Client: My target is the ferric uptake regulation protein from Pseudomonadota. Its sequence is: MTGQRRVIAQVLSDADDHPNVEVVHQRANTIDSRISLATVYRTLRLFEEINILERHDFGDGRARYEKADQDHHDHLIDVKSGKVIEFQNREIEELQSAVAKRLGYKLVGHRLELYAVPLGDDAPDKDN

The starting design is an 87-residue minibinder: SIIEAIANLSDEEFERVVEIMKRVLRMGNERLFRIYANAFARLLLYTKGMSKRKRKALEELLWEIVFYSEDEELLRRIGKVVKKARQ

A model of the two together, with the target as the first chain:
């Protein structure tokens, strides 16, 4: 159990995308083929419970996971490709806090998910 | 106070201290593990004032605790502190 938990933790620590449980299992099995899907599921629940992982549902009914790192970011989901783009925008965060303050509250967290399609030919030049 | 002094080290010195803490966590000594996991939890009180390099080193230390802990209750207590520090 501890050895298999370490393999799953290593897979998650090394991930820079948003794998679902099946992808985590596949990656873990490249290291230790004895790891069951059930073991991965239980381990992901533990890691979410102890706040080292975040669990997301990006609209396809399958949970995706990422490290709950110290740098906050939000997600833009390309609804055509399923690609997830991480972003952080200070102006949005300041506005969110200002809205909460006007309502008489201190903002302690938020989730922002943008669902979008590529702009196509009118897309701004982003190669800079 | 020792924790505060560590939090205020240069990035390079802080990273060296974190590497020492990782080695202690890997030793398999339960008493030392608890002491250093508690030191990690106290360092989290200073994360808002830390550079990005220091925060990355703390994230690595957190994963070392996860890799080597055999005590799920300790992990849950650490997780609560981590959650509060991220607020």
């Amino acid at each position: 159990m501890t050895g298999q938990r370490r393999v799953i933790a290593q897979v998650l620590s090394d991930a820079d995308d948003h794998p679902n449980v099946e992808v985590v299992h596949q990656r873990a099995n490249t290291i230790d083929s004895r790891i069951s899907l059930a073991t991965v599921y239980r381990t992901l629940r533990l890691f979410e419970e102890i706040n080292i992982l975040e669990r997301h549902d990006f609209g396809d009914g399958r949970a995706r996971y990422e490290k709950a790192d110290q740098d906050h970011h939000d997600h833009l989901i390309d609804v055509k490709s399923g690609k997830v783009i991480e972003f952080q925008n200070r102006e949005i965060e300041e506005l969110q806090s200002a809205v909460a303050k006007r309502l008489g509250y201190k903002l302690v967290g938020h989730r922002l998910e943008l669902y979008a399609v590529p702009l196509g030919d009118d897309a701004p030049d982003k190669d800079n | 106070s020792i924790i505060e002094a560590i939090a205020n080290l240069s990035d390079e010195e802080f990273e060296r201290v974190v590497e020492i803490m990782k080695r202690v966590l890997r030793m398999g000594n339960e008493r030392l593990f608890r002491i250093y996991a508690n030191a990690f939890a106290r360092l989290l009180l200073y994360t808002k004032g830390m550079s990005k390099r220091k925060r990355k080193a703390l994230e690595e230390l957190l994963w070392e605790i996860v890799f080597y802990s055999e005590d799920e209750e300790l992990l849950r207590r650490i997780g609560k502190v981590v959650k509060k520090a991220r607020q």

How does it sit on the target?

Consultant: The structures are predictions, and every binding outcome is computed from them rather than measured. On the binder's fourth helix, Leu62, Trp63 and Val66 cover a largely nonpolar target patch around Ala9, Phe47 and Ile52. The backbones of binder Phe67 and Ser69 hydrogen-bond to target Arg6 and Arg5, respectively. The fifth helix lies along target Leu46, Ile50 and Asn51, with salt bridges from binder Glu72 to target Arg5 and from binder Arg76 to target Glu49.

Client: What happens with tryptophan in place of the binder's Arg76?

Consultant: Predicted affinity decreases. Arginine rests against target Leu46 and pairs with Glu49, whereas the variant has no reliably placed complex. Tryptophan's bulk may be awkward at this partly charged site.

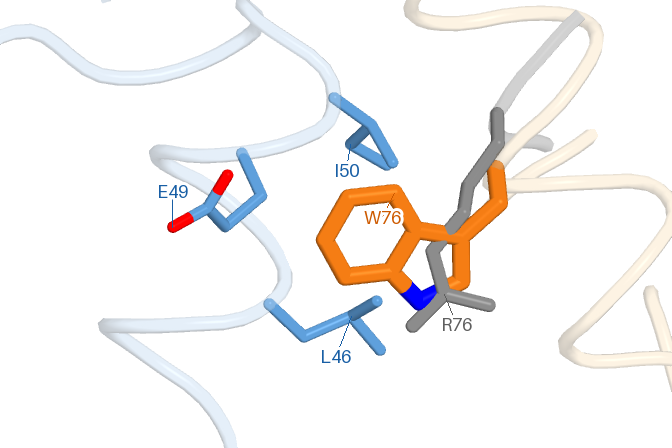
Tryptophan in place of Arg76 near target Leu46, Glu49 and Ile50, with the old side chain gray, the new one orange and target residues blue. Here and below, any dashes link polar atoms that lie close in one sampled model; the text goes by what most predictions agree on, which may be fewer bonds.

Client: And methionine in place of Lys83, farther along the fifth helix?

Consultant: That is a predicted loss. Lysine lies against target Asn51, and with methionine the binding arrangement becomes uncertain. The original contact does not explain why.

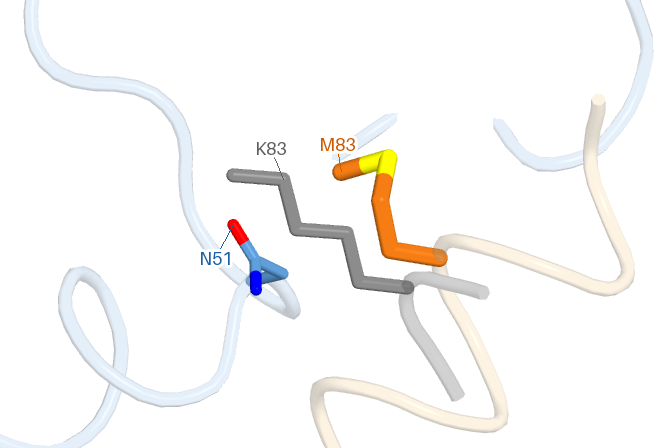
Methionine in place of Lys83, beside target Asn51.

Client: What about phenylalanine in place of Trp63, on the fourth helix?

Consultant: The calculation strongly disfavors it. Tryptophan fits against target Ala9, Ile52 and Lys67, but the variant cannot be positioned with confidence. The smaller ring probably covers too little of that surface.

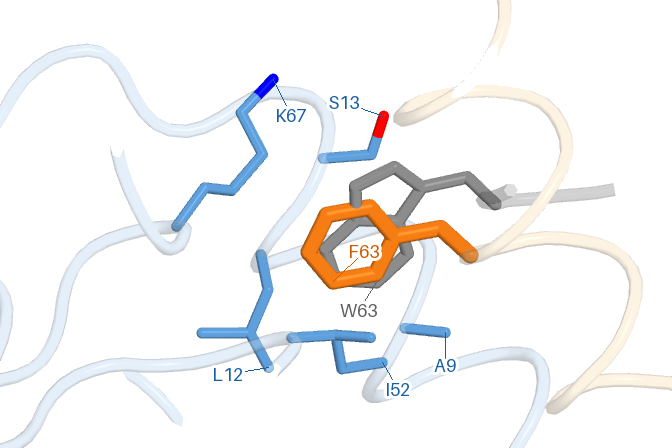
Phenylalanine in place of Trp63, among target Ala9, Leu12, Ser13, Ile52 and Lys67.

Client: How does tryptophan in place of Val66 fare?

Consultant: Predicted affinity decreases sharply. Valine nestles against target Phe47 and Ile52, and no dependable complex emerges with tryptophan. The site is hydrophobic, but likely too tight for such a large ring.

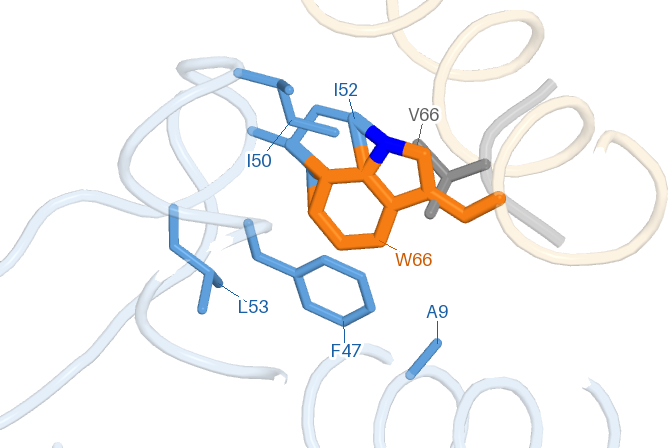
Tryptophan in place of Val66, with target Ala9, Phe47, Ile50, Ile52 and Leu53.

Client: Suppose we combine tyrosine in place of Lys56 with glutamate in place of Leu62?

Consultant: The pair brings a large predicted loss. Lys56 only grazes target Gln70, while Leu62 sits against target Ile52; the variant's placement is unresolved. A charge against isoleucine is a plausible cause, though neither substitution is tested alone.

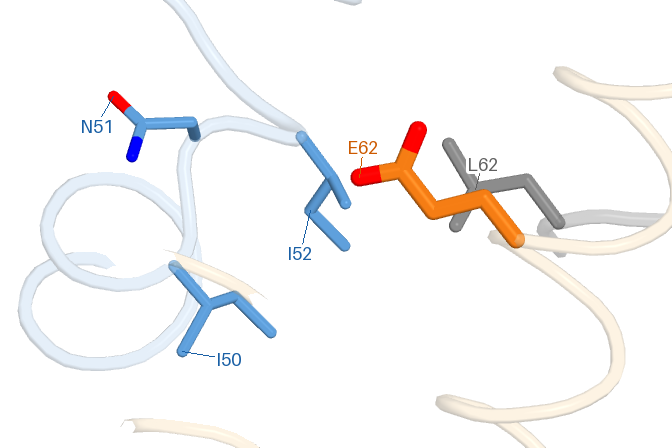
Glutamate in place of Leu62, near target Ile50, Asn51 and Ile52.

Client: And arginine in place of Lys80, on the fifth helix?

Consultant: Predicted affinity is essentially unchanged. Neither side chain keeps a lasting contact with the target, and both are positive. Lys80 stays.

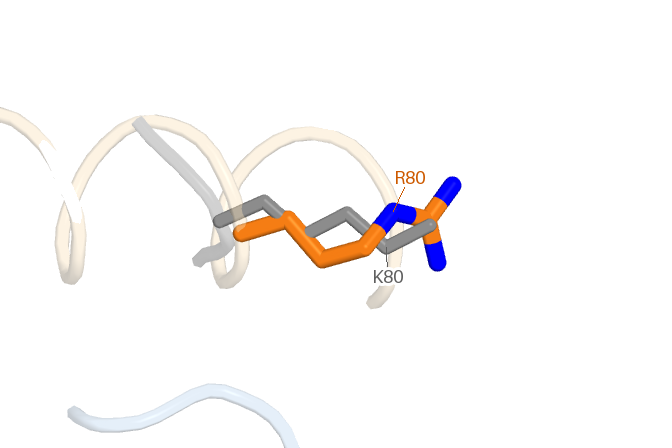
Arginine in place of Lys80, with no target residue close enough to draw.

Client: What does isoleucine in place of Leu75 do?

Consultant: It is disfavored by the calculation. Leucine meets target Ile50, while the variant lacks a trustworthy fit. Isoleucine is the same size but branches closer to the backbone, so shape may matter here.

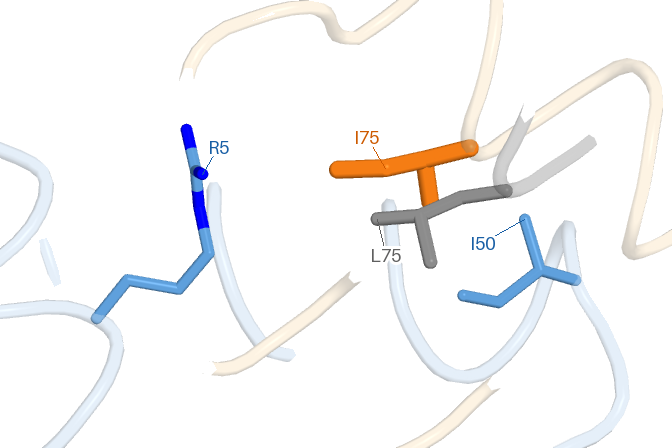
Isoleucine in place of Leu75, near target Arg5 and Ile50.

Client: How about tyrosine in place of Trp63?

Consultant: Predicted affinity decreases greatly. Tryptophan's packing against target Ala9, Ile52 and Lys67 again gives way to an uncertain arrangement. A single ring, with or without a hydroxyl, seems a poor replacement for the broad indole.

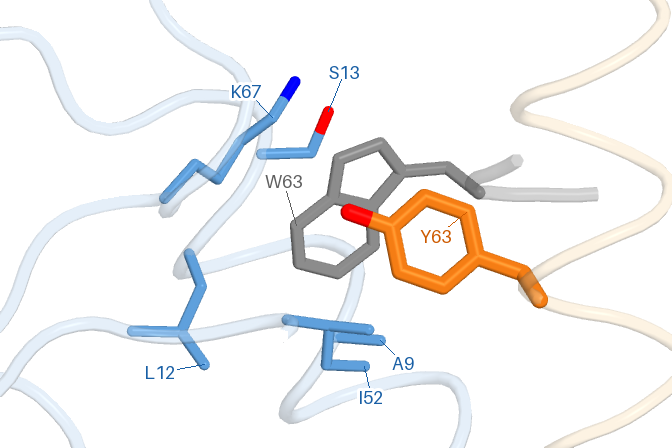
Tyrosine in place of Trp63, among target Ala9, Leu12, Ser13, Ile52 and Lys67.

Client: And alanine in place of Ser69, in the loop between those helices?

Consultant: This is a predicted gain. The backbone hydrogen bond to target Arg5 persists, since it needs no serine hydroxyl, and binder Trp63 now also reaches target Leu12. Alanine may help the loop seat the neighboring helix. This variant becomes the best design so far, and Ala69 carries forward.

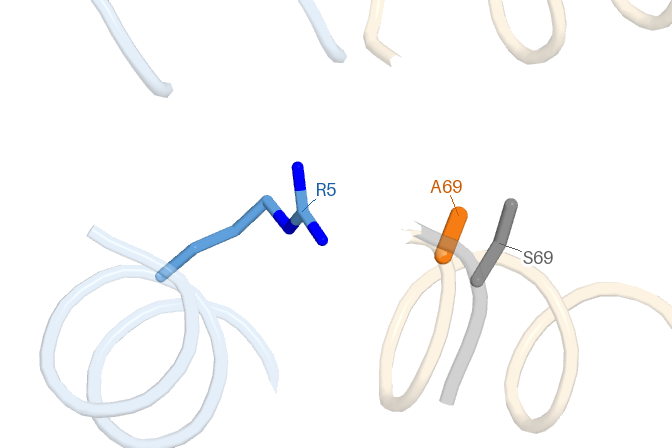
Alanine in place of Ser69, beside target Arg5.

Client: On that design, what about histidine in place of Val66 plus isoleucine in place of Glu72?

Consultant: Together they are heavily disfavored by the calculation. Beforehand, Val66 touches target Phe47 and Ile52, and Glu72 touches target Leu46; afterward, no convincing complex appears. Either a larger, polar ring in the nonpolar patch or removal of the acid could be responsible.

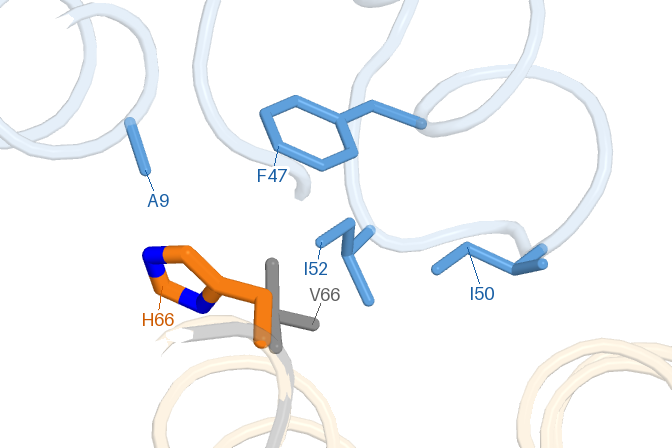
Histidine in place of Val66, with target Ala9, Phe47, Ile50 and Ile52.

Client: What about arginine in place of Lys52, on the fourth helix?

Consultant: The prediction stays about level. Lysine brushes target Asp71, and arginine finds no steady partner. Binder Trp63 gains a hydrogen bond to target Asp69 without apparent benefit, so Lys52 remains.

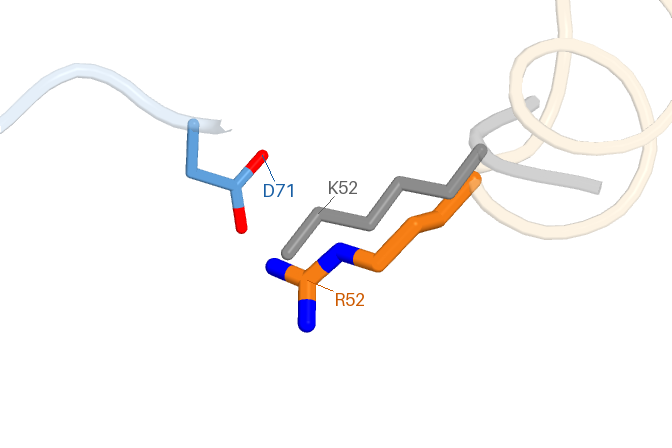
Arginine in place of Lys52, near target Asp71.

Client: And tyrosine in place of Arg76?

Consultant: There is no appreciable change in predicted affinity. Tyrosine trades the salt bridge to target Glu49 for a hydrogen bond and lies across target Leu46, Glu49 and Ile50. Those contacts may compensate for the missing charge. The best design so far keeps arginine.

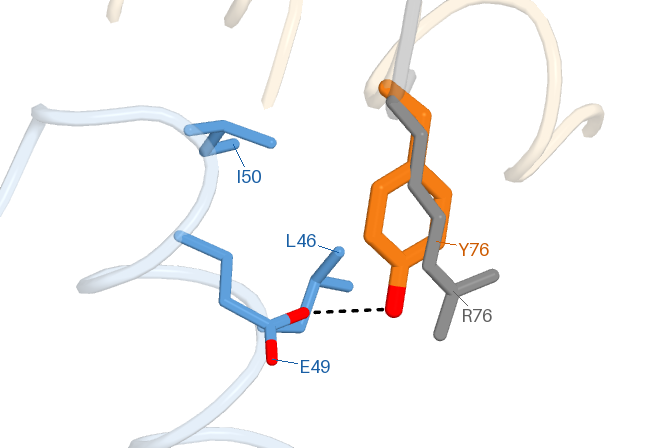
Tyrosine in place of Arg76, with target Leu46, Glu49 and Ile50.

Client: What follows from threonine in place of Lys52 with tryptophan in place of Leu75?

Consultant: A steep predicted loss. In the best design so far, Lys52 skims target Asp71, and Leu75 only lightly meets target Arg5, Leu46 and Ile50. The variant has no reliable bound position. Crowding by tryptophan would fit the earlier sensitivity to shape, but threonine's share is unknown.

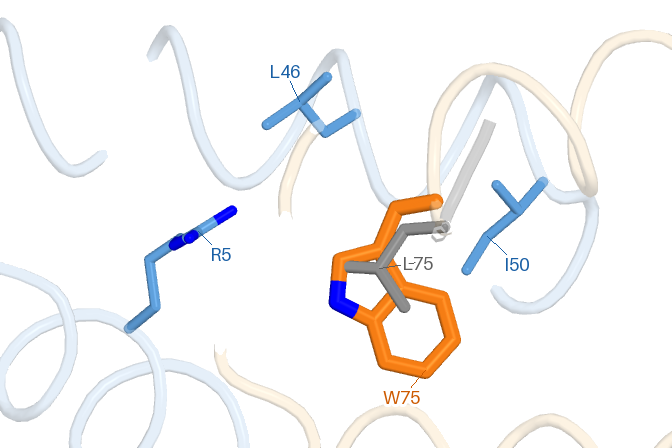
Tryptophan in place of Leu75, near target Arg5, Leu46 and Ile50.

Client: How does lysine in place of the binder's Phe67 compare?

Consultant: Predicted affinity increases. Lysine preserves the backbone hydrogen bond to target Arg6 and the packing against target Arg6, Ala9 and Gln10, and adds a hydrogen bond to Gln10. Its long carbon chain apparently stands in for the ring while its tip offers a polar partner. Although binder Val82 loses touch with target Asn51, Lys67 joins Ala69 in the best design so far.

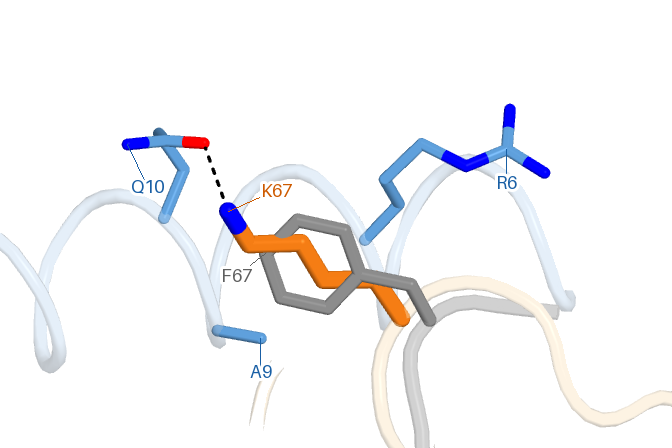
Lysine in place of Phe67, alongside target Arg6, Ala9 and Gln10.

Client: And isoleucine in place of Lys83?

Consultant: Predicted affinity holds roughly steady. Isoleucine still meets target Asn51, though binder Leu75 leaves target Ile50 and binder Gly79 loses its backbone hydrogen bond to Asn51. Charge thus seems dispensable in this design, leaving the methionine result unexplained. Lys83 is retained.

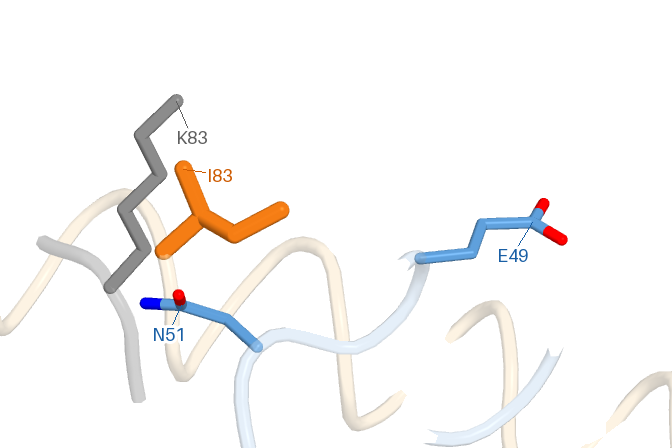
Isoleucine in place of Lys83, near target Glu49 and Asn51.

Client: What about aspartate in place of Glu59, on the fourth helix?

Consultant: The calculation shows no real preference. Both acids make only glancing contact with target Asp69 and Gln70, and shortening the side chain leaves its charge intact. Binder Arg55 picks up contact with target Gln70, but the substitution is not kept.

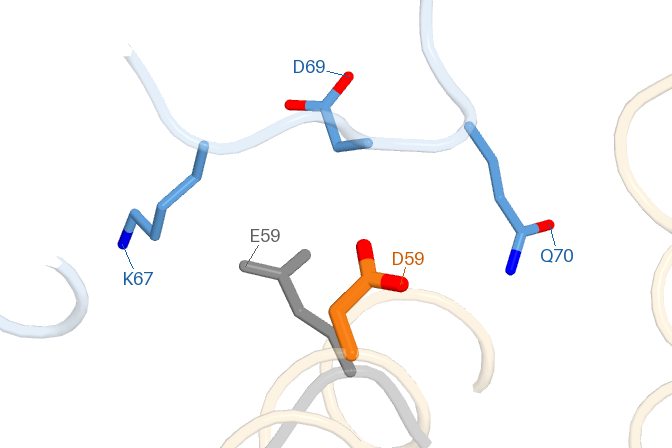
Aspartate in place of Glu59, near target Lys67, Asp69 and Gln70.

Client: And asparagine in place of Glu59 together with phenylalanine in place of Leu62?

Consultant: The pair is favored by the calculation. Phenylalanine keeps leucine's contact with target Ile52 and extends to Ile50, while asparagine just brushes target Asp69. Wider hydrophobic coverage, relief of repulsion between acids, or both could account for it. Both substitutions enter the best design so far.

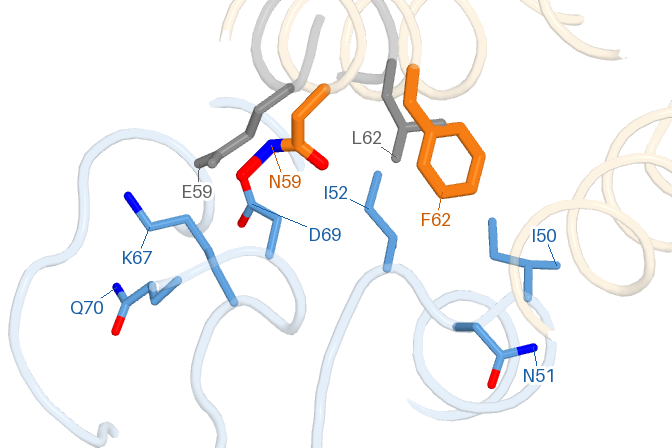
Phenylalanine in place of Leu62 and asparagine in place of Glu59, with target Ile50, Asn51, Ile52, Lys67, Asp69 and Gln70.

Client: What about valine in place of the binder's Lys67, with tyrosine in place of Arg76?

Consultant: Predicted affinity decreases, so neither is kept. Valine touches only target Arg6, giving up packing against Ala9 and Gln10 and the hydrogen bonds to Arg6 and Gln10. Tyrosine again exchanges the salt bridge to target Glu49 for a hydrogen bond. Binder Phe62 also loses target Ile50, and binder Trp63 loses target Ser13. Valine is the likelier cause, although tyrosine's neutral result comes from an earlier design.

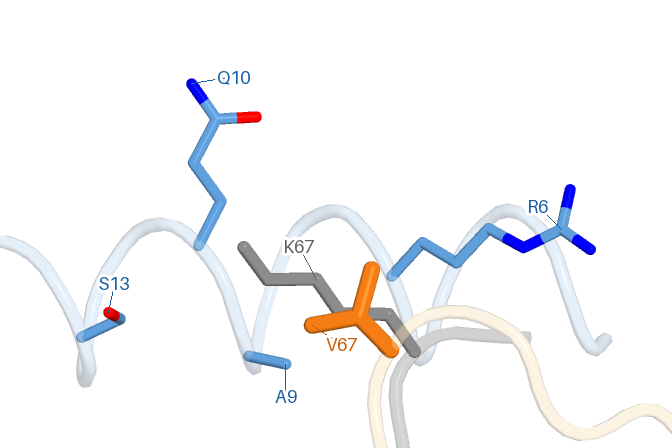
Valine in place of binder Lys67, near target Arg6, Ala9, Gln10 and Ser13.

Client: Which design comes out best overall?

Consultant: The one carrying Asn59, Phe62, Lys67 and Ala69. It shows a large predicted gain over the start, and its interface is modelled with confidence. Its sequence is: SIIEAIANLSDEEFERVVEIMKRVLRMGNERLFRIYANAFARLLLYTKGMSKRKRKALNELFWEIVKYAEDEELLRRIGKVVKKARQ

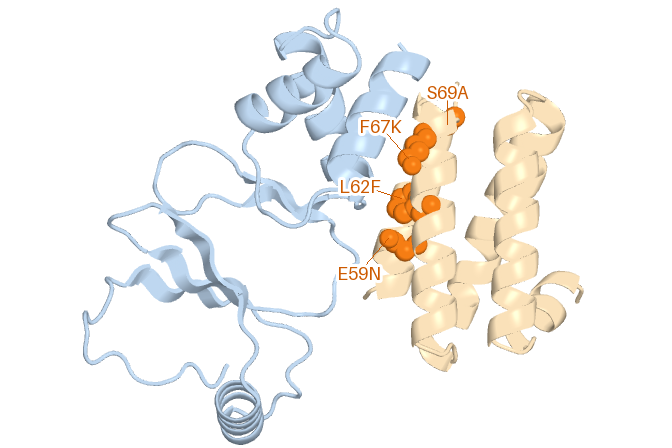
The whole final complex, with the target pale blue, the binder pale orange and the side chains that differ from the start as orange spheres.

Client: So what does this target want from a binder?

Consultant: The predictions favor closely fitted hydrophobic side chains over target Ala9, Phe47, Ile50 and Ile52. On the binder, that means a broad tryptophan at 63, a compact valine at 66 and leucine at 75. Phenylalanine at 62 is favored together with neutral asparagine at 59, near target Asp69.

Around that center, they favor alanine at binder position 69, whose backbone bonds to target Arg5, and a long side chain with a polar tip at 67 to reach target Gln10. Binder Glu72 pairs with target Arg5 and Arg42, and either arginine or tyrosine at 76 can engage target Glu49. Binder Gly79 and Arg86 hydrogen-bond to target Asn51, though neither is varied.

The calculations argue against smaller rings at binder position 63, tryptophan at 66 or 76, isoleucine at 75 and methionine at 83. With less certainty, because the evidence comes from paired substitutions, they also discourage an acid at 62, histidine at 66, valine at 67, isoleucine at 72 and tryptophan at 75.